Side-chain requirements of an antibody Fv directed at a Novosphingobium spike base protein

The target is a spike base protein of the RCAP_Rcc01079 family from Novosphingobium, possibly a single domain of it. The site combines short stretches of strand with loops rich in threonine and charged residues. Nothing here has been assayed: structures and effects on binding alike are computed.

Target sequence: MSDPFETQSDAAFAPSRAPYAIVPNDTEQLALVPKGIYVGTGGDIVLRGIDGTTDVIYRNLPDASFVAVRALYVRATGTTAADLVGEA

Starting Fv: VH: EVQLVESGAEVKKPGASVKVSCKASGYDFTRFFMHWVRQAPGQRLEWMGWIQPFRGVTKYSQKFQDRVTITRDTSASTAYMELSSLRSEDTAIYYCARLVAGFPVSDDDAEDFNIDYWGQGTLVTVSS VL: QSALTQPASVSGSPGQSITISCTGTSSDVEDLDYVSWFQQHPGKAPKLMLYDASKRPSGVSSRFSGSKSGNTASLTISGLQAEDEADYYCSSDTKDQKYVFGGGTKLTVL

Here is the predicted structure of the unmutated complex.
Amino acid sequence: MSDPFETQSDAAFAPSRAPYAIVPNDTEQLALVPKGIYVGTGGDIVLRGIDGTTDVIYRNLPDASFVAVRALYVRATGTTAADLVGEA
Amino acid sequence: EVQLVESGAEVKKPGASVKVSCKASGYDFTRFFMHWVRQAPGQRLEWMGWIQPFRGVTKYSQKFQDRVTITRDTSASTAYMELSSLRSEDTAIYYCARLVAGFPVSDDDAEDFNIDYWGQGTLVTVSS
Amino acid sequence: QSALTQPASVSGSPGQSITISCTGTSSDVEDLDYVSWFQQHPGKAPKLMLYDASKRPSGVSSRFSGSKSGNTASLTISGLQAEDEADYYCSSDTKDQKYVFGGGTKLTVL
């Protein structure tokens, strides 16, 4: 394997190294806290940030957009956006 | 105003199937889970299953999983519950319900998530 | 058997306070932070009285309060009135993404 950036620090603003598909779920935390969320199909997302005590709603997200949020949960209830990728 | 309106009462014979509909209005049907809950005369509430209308994903109670099918038609804002191989103990009122989500939402949006709605109930009678 | 256990019945006199318990009996319902409580009068659909263990929806009397400790949630009704006579159910999401109601408690006001 050849990775010229193998020794670089992994910061919140650095490119995603382990992107994963997000399946919205009301009760289970995301497997990894992502640096942000890619939104393939636009709509609303209900999520909880890592420091949040309540969930918030991102409304009217466009197709192929990015939400700069480090989330613990992406909820199934209220979420109408789809093709979500956690950029970890 | 949010409403859940169920189909009318049904009388069935043992071994038949029943399909109850639940038409939602007053909100975006795809945003909230729809639950089906039944109650036999004088008995407790029993959860049968839910559907997430946006994705069509379902979960069923273990008791009913081999006989119940929950579906939806998003263009009609309608959920359906079909129970097969009916027995006399399936005589009950069948409710559809949009239940409160199991997580706290910020105060600005809490009213949308912290309210339940129930259909009027559909009596299904199974008798020979 | 329900994963949420309630007493079958409780009773009290007008003006008294009563408490109805709801106990998780499996690991799927050990954390009761999001327990709901429903009141049901005969012939009617259930009505939500409390959510998130202790929060009241708009229009529900402050006589209804809730708490939780460990694996037990409690509904307390103060200043009992005749119209409080009903069946009461607790409910919760489960860890396997299903849902459960308690067995119900019949409240009699004597």

Numbering is sequential along each chain. Binder residues carry H: (heavy) or L: (light), and target residues have no prefix. The site includes V46, R48, V56 and I57 in strands, and N25 to E28, D44, T54, D55, R59 and R75 to A81 in loops.

(1) The first mutant is H:V105I/H:D112S, both in CDR-H3. H:V105 grazes T54 and D55, and H:D112 only brushes R59. With these swaps in place, the target is predicted to be engaged far less well than by the starting design. No reliable pose emerges. Removing an acid near R59 may be costly, but such faint contacts hardly explain the result.

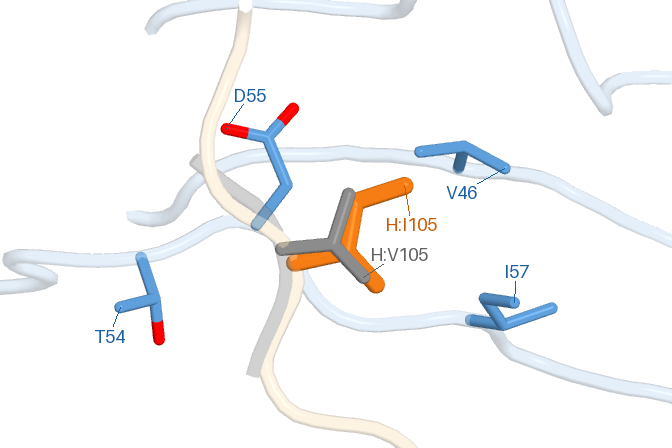
H:V105I beside target V46, T54, D55 and I57, with the old side chain gray, the new one orange and target residues blue. Only one of the repeated predictions is pictured each time, with dashes for its possible hydrogen bonds; the discussion ignores those that don't recur across predictions.

(2) H:F33L/H:S106G alters a CDR-H1 ring that rests on A76 and T77, and a CDR-H3 serine whose backbone hydrogen-bonds to that of D55. Following these swaps, predicted binding is greatly reduced. The complex cannot be placed with confidence. Leucine offers less flat surface and glycine may loosen the loop, though this pair cannot separate the effects.

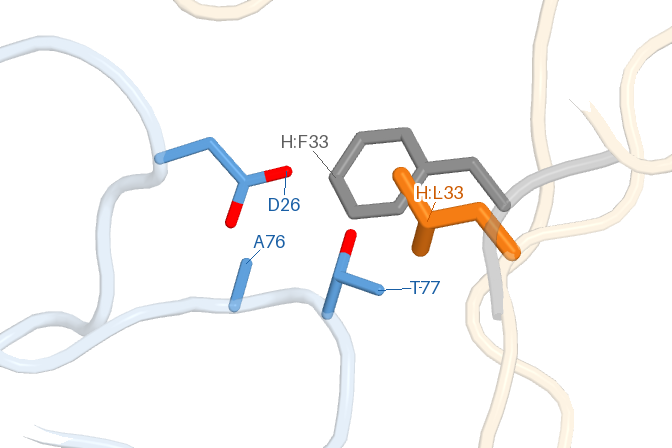
H:F33L with target D26, A76 and T77.

(3) H:R31K changes a CDR-H1 arginine that forms a salt bridge with D44, lies against G78 and T80, and hydrogen-bonds to the G78 backbone, close to the like-charged R59. The swap is computed to be favorable and is carried forward. Lysine keeps the salt bridge, the packing and the main-chain bond to G78, but gives up arginine's additional bond to that residue. Elsewhere, L:Q97, initially bonded to N25, gains a hydrogen bond to E28. The slimmer cation may fit more easily between D44 and R59.

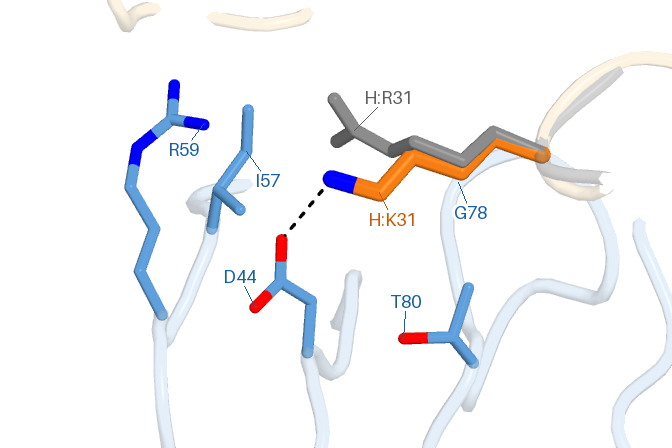
H:R31K among target D44, I57, R59, G78 and T80.

(4) H:K31N/L:D93T replaces the lysine paired with D44 and a CDR-L3 aspartate that sits against T27. Relative to the best design so far, this mutant is expected to bind far more weakly. Its placement is uncertain. Short, neutral asparagine cannot form the salt bridge that arginine and lysine share, a plausible cause, although the light-chain swap may contribute.

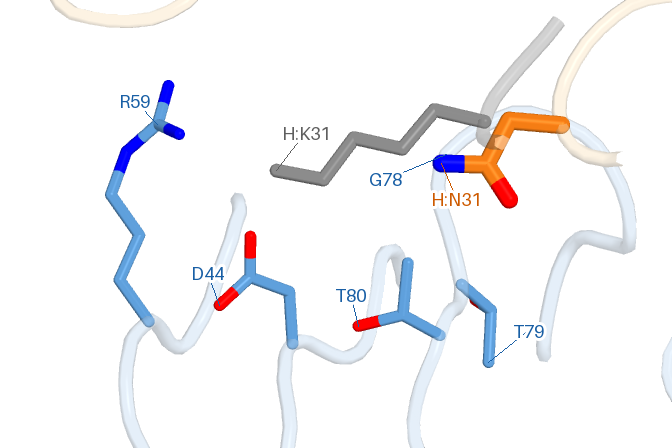
H:K31N near target D44, R59, G78 and T80.

(5) In H:Q52L/H:P104H, the CDR-H2 glutamine scarcely reaches A76, while the CDR-H3 proline lies on T54 and pairs its backbone with D55. Against the best design so far, modelled binding is much weaker. There is no dependable pose to inspect. A histidine ring may be awkward beside T54, or leucine may suit the polar glutamine's position poorly.

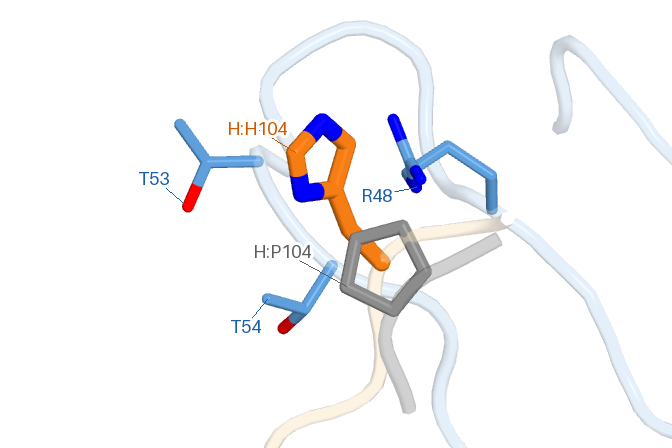
H:P104H, laid onto the earlier design's pose, with target R48, T53 and T54.

(6) H:F33L now appears alone, replacing the ring that covers A76 and T77. With leucine swapped in, the Fv ends up a far weaker binder in the prediction. The new side chain only skims D26 and T77, and H:V105 loses its packing on D55. This swap is thus damaging without H:S106G, and hydrophobicity alone seems insufficient: the ring's breadth probably matters against these small target side chains.

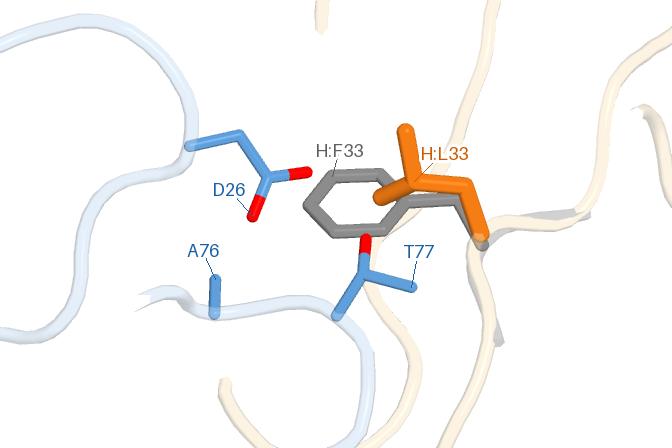
H:F33L alongside target D26, A76 and T77.

(7) H:F32I/H:D107Y changes a CDR-H1 ring in contact with T77 and a CDR-H3 aspartate resting on I57. With both in place, the modelled engagement is far poorer than that of the best design so far. No convincing complex forms. Branched isoleucine may cover T77 less well, while tyrosine adds bulk and removes a negative charge near R59; either could be responsible.

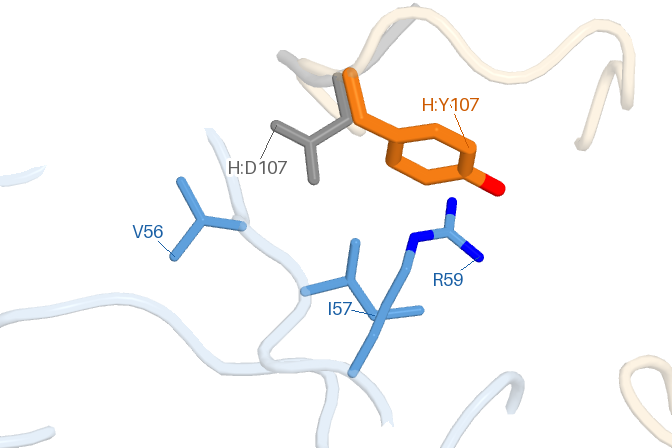
H:D107Y near target V56, I57 and R59.

(8) H:F33E/H:F54Y involves the ring on A76 and T77 and a CDR-H2 ring that leans on T80 and A82. Following these swaps, computed binding falls steeply. The pose is unresolved. Glutamate removes the ring that leucine failed to replace and brings a charge near the acidic D26, so it is the likelier cause. The effect of tyrosine's hydroxyl remains unknown.

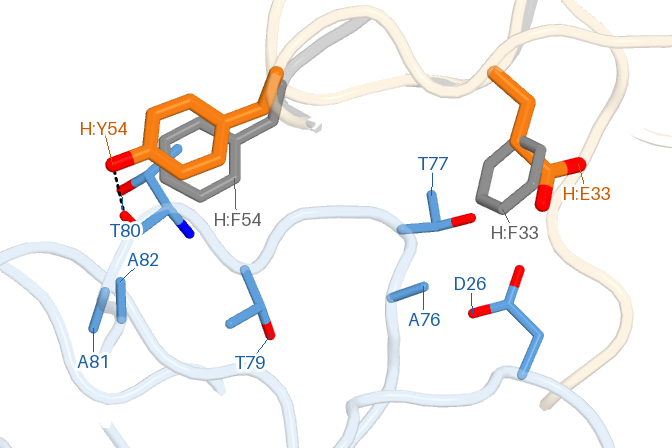
H:F33E/H:F54Y with target D26, A76, T77, T80 and A82.

(9) H:F54K/H:F103V exchanges the ring on T80 and A82 together with a CDR-H3 ring nestled among D26, D55, R75 and T77. The combination is predicted to be highly unfavorable. It yields no trustworthy binding arrangement. Valine is probably too small to span the space that H:F103 fills, and lysine puts a charge on an uncharged patch, but their shares cannot be assigned.

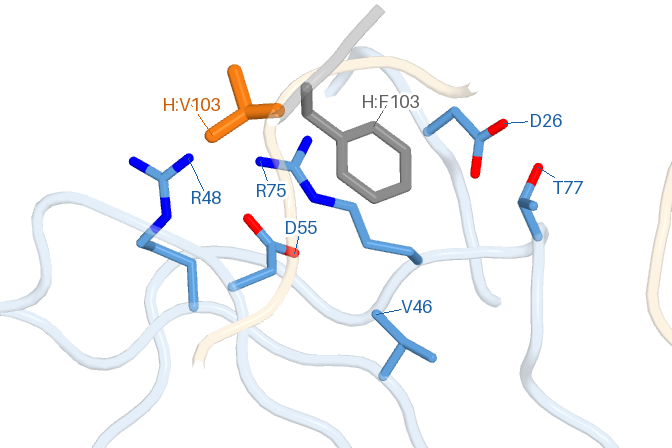
H:F103V, laid onto the earlier design's pose, among target D26, V46, D55, R75 and T77.

(10) L:Q97Y replaces the CDR-L3 glutamine that hydrogen-bonds to E28. Compared with the best design so far, the mutant is modelled as binding far more weakly. It settles into no credible pose. Tyrosine can also donate a hydrogen bond, but its longer, rigid side chain presumably cannot present the donor where the flexible amide does.

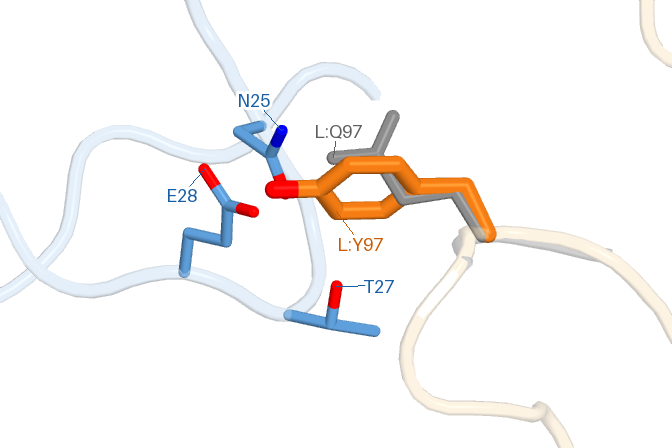
L:Q97Y, laid onto the earlier design's pose, with target N25, T27 and E28.

(11) L:D33I changes a CDR-L1 aspartate that has no lasting contact with the target. Predicted binding is stronger than for the best design so far, and the swap joins H:R31K. Isoleucine packs against T27, probably using the threonine's methyl group as a small nonpolar foothold. Removing a negative charge near a loop bearing D26 and E28 may also help.

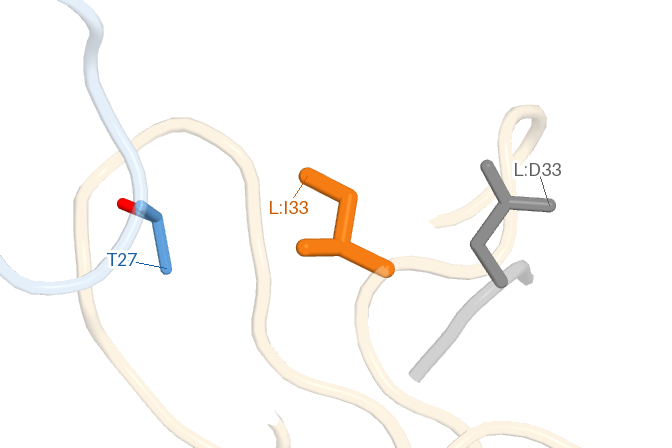
L:D33I beside target T27, with the old binder laid onto the new pose.

(12) L:Q97Y is tried again, now alongside L:I33, with the glutamine still bonded to E28 beforehand. Swapping in tyrosine leaves a much weaker predicted binder. The ring finds no stable partner on the target, and the Fv shifts its pose. The same outcome in both backgrounds suggests that the glutamine helps position the light chain, or that the ring has no room there.

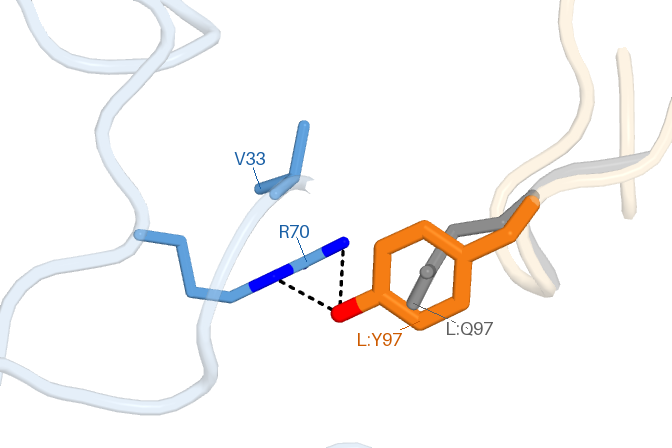
L:Q97Y with target V33 and R70, the old binder laid onto the new pose.

(13) H:F54R replaces the CDR-H2 ring, which at this stage touches T80. With arginine in place, the target is expected to be engaged far less well than by the best design so far. Arginine makes no persistent contact, and the bond from L:Q97 to E28 disappears. Together with the lysine-containing mutant, this suggests that a flexible cation is a poor substitute for a nonpolar face on T80.

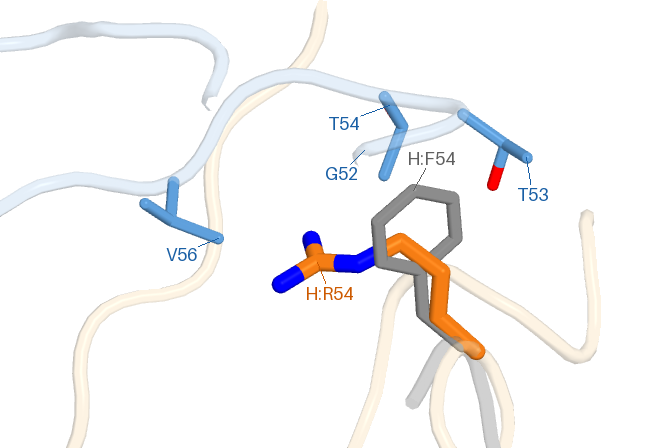
H:F54R with target G52, T53, T54 and V56, the old binder laid onto the new pose.

(14) H:F113T alters a CDR-H3 ring that spans V46, I57, T77 and G78. Following the swap, modelled binding is sharply reduced. Threonine holds no steady contact with the target, and L:Q97 again loses E28. A small polar residue probably leaves this largely hydrophobic patch uncovered, and the distant loss hints that the ring steadies the whole interface.

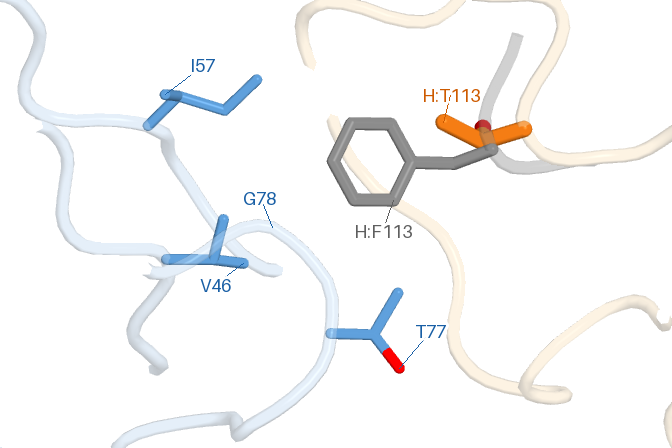
H:F113T facing target V46, I57, T77 and G78.

(15) H:P104E/H:V105I changes adjacent CDR-H3 residues: the proline lies on T54 with a backbone bond to D55, and the valine now touches D55 and I57. The pair is favorable in the prediction, and both swaps are kept. Glutamate preserves proline's contacts, while isoleucine packs on V46 and D55. H:F103 also gains V46, and H:D108 forms a salt bridge with R59. The loop may seat more snugly, though neither swap can be credited alone. Proline is evidently dispensable, and the first mutant's decline more likely reflects H:D112S or its different background than isoleucine itself.

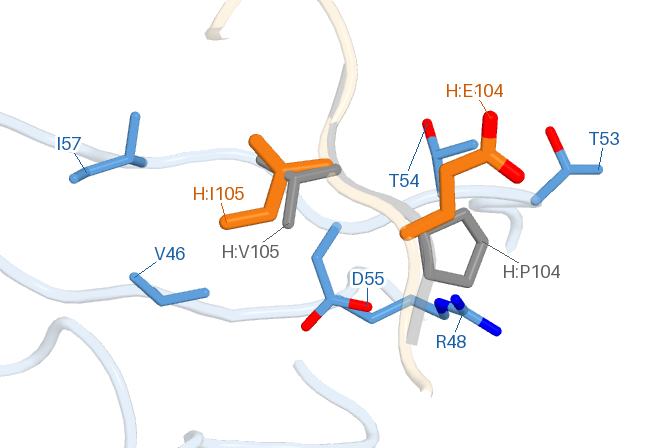
H:P104E/H:V105I with target V46, R48, T54, D55 and I57.

(16) H:F113K replaces the ring now lying on V46, T77 and G78. Relative to the best design so far, this mutant is computed to bind more weakly. Lysine loses that packing and sits near the like-charged R59. The loop's contacts rearrange: H:A101 meets T77, H:I105 meets V56 and H:D107 pairs with R59, while H:F103 leaves V46 and both H:D108 and H:E111 lose their salt bridges to R59. As with threonine, loss of the ring is the likely cost, here perhaps compounded by repulsion.

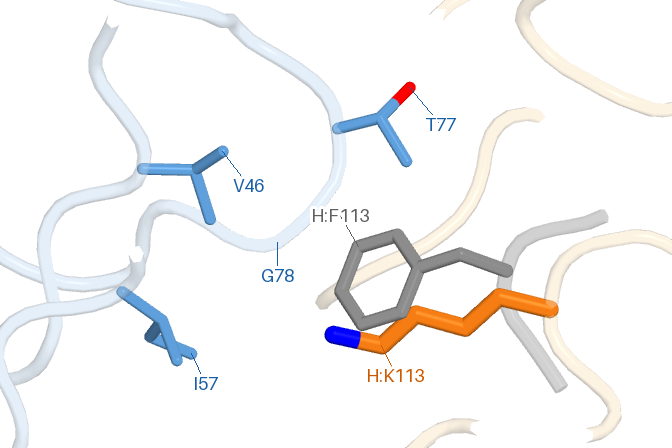
H:F113K facing target V46, I57, T77 and G78.

The best design overall is mutant 15, which carries H:R31K/H:P104E/H:V105I/L:D33I. It is predicted to bind far better than the starting Fv, with a confidently modelled interface.

Final Fv: VH: EVQLVESGAEVKKPGASVKVSCKASGYDFTKFFMHWVRQAPGQRLEWMGWIQPFRGVTKYSQKFQDRVTITRDTSASTAYMELSSLRSEDTAIYYCARLVAGFEISDDDAEDFNIDYWGQGTLVTVSS VL: QSALTQPASVSGSPGQSITISCTGTSSDVEDLIYVSWFQQHPGKAPKLMLYDASKRPSGVSSRFSGSKSGNTASLTISGLQAEDEADYYCSSDTKDQKYVFGGGTKLTVL

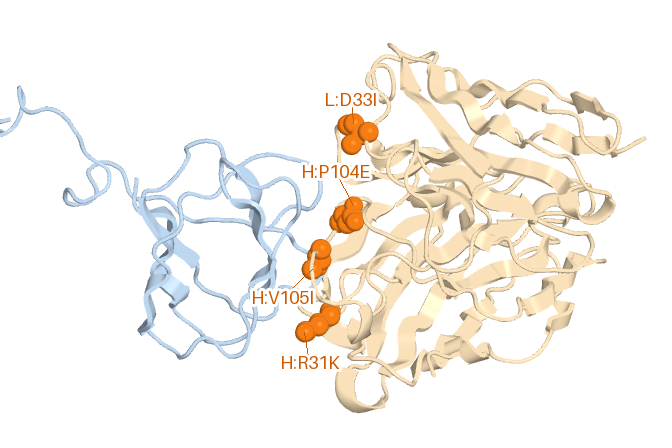
The final complex, with the target pale blue, the binder pale orange and side chains that differ from the start as orange spheres.

The predictions favor aromatic coverage of this target's small side chains. The clearest cases are phenylalanines at H:33 on A76, H:54 on T80, and H:113 across V46, T77 and G78. H:F32 on T77 and H:F103 between V46 and R75 also appear worth keeping, although each was changed only in a pair.

Around these rings, the models favor lysine at H:31 for D44, acids at H:108 and H:111 for R59, and a CDR-H3 backbone that pairs with D55 through H:104 and H:106, with glutamate and isoleucine together at H:104 and H:105. The light chain does best with isoleucine at L:33 against T27 and glutamine at L:97 for E28, supported by L:Y34, which touches T27 and hydrogen-bonds to R75. On this computed evidence, a design should avoid shrinking the interface rings, placing cations at H:54 or H:113, giving up the charge opposite D44, or putting tyrosine at L:97.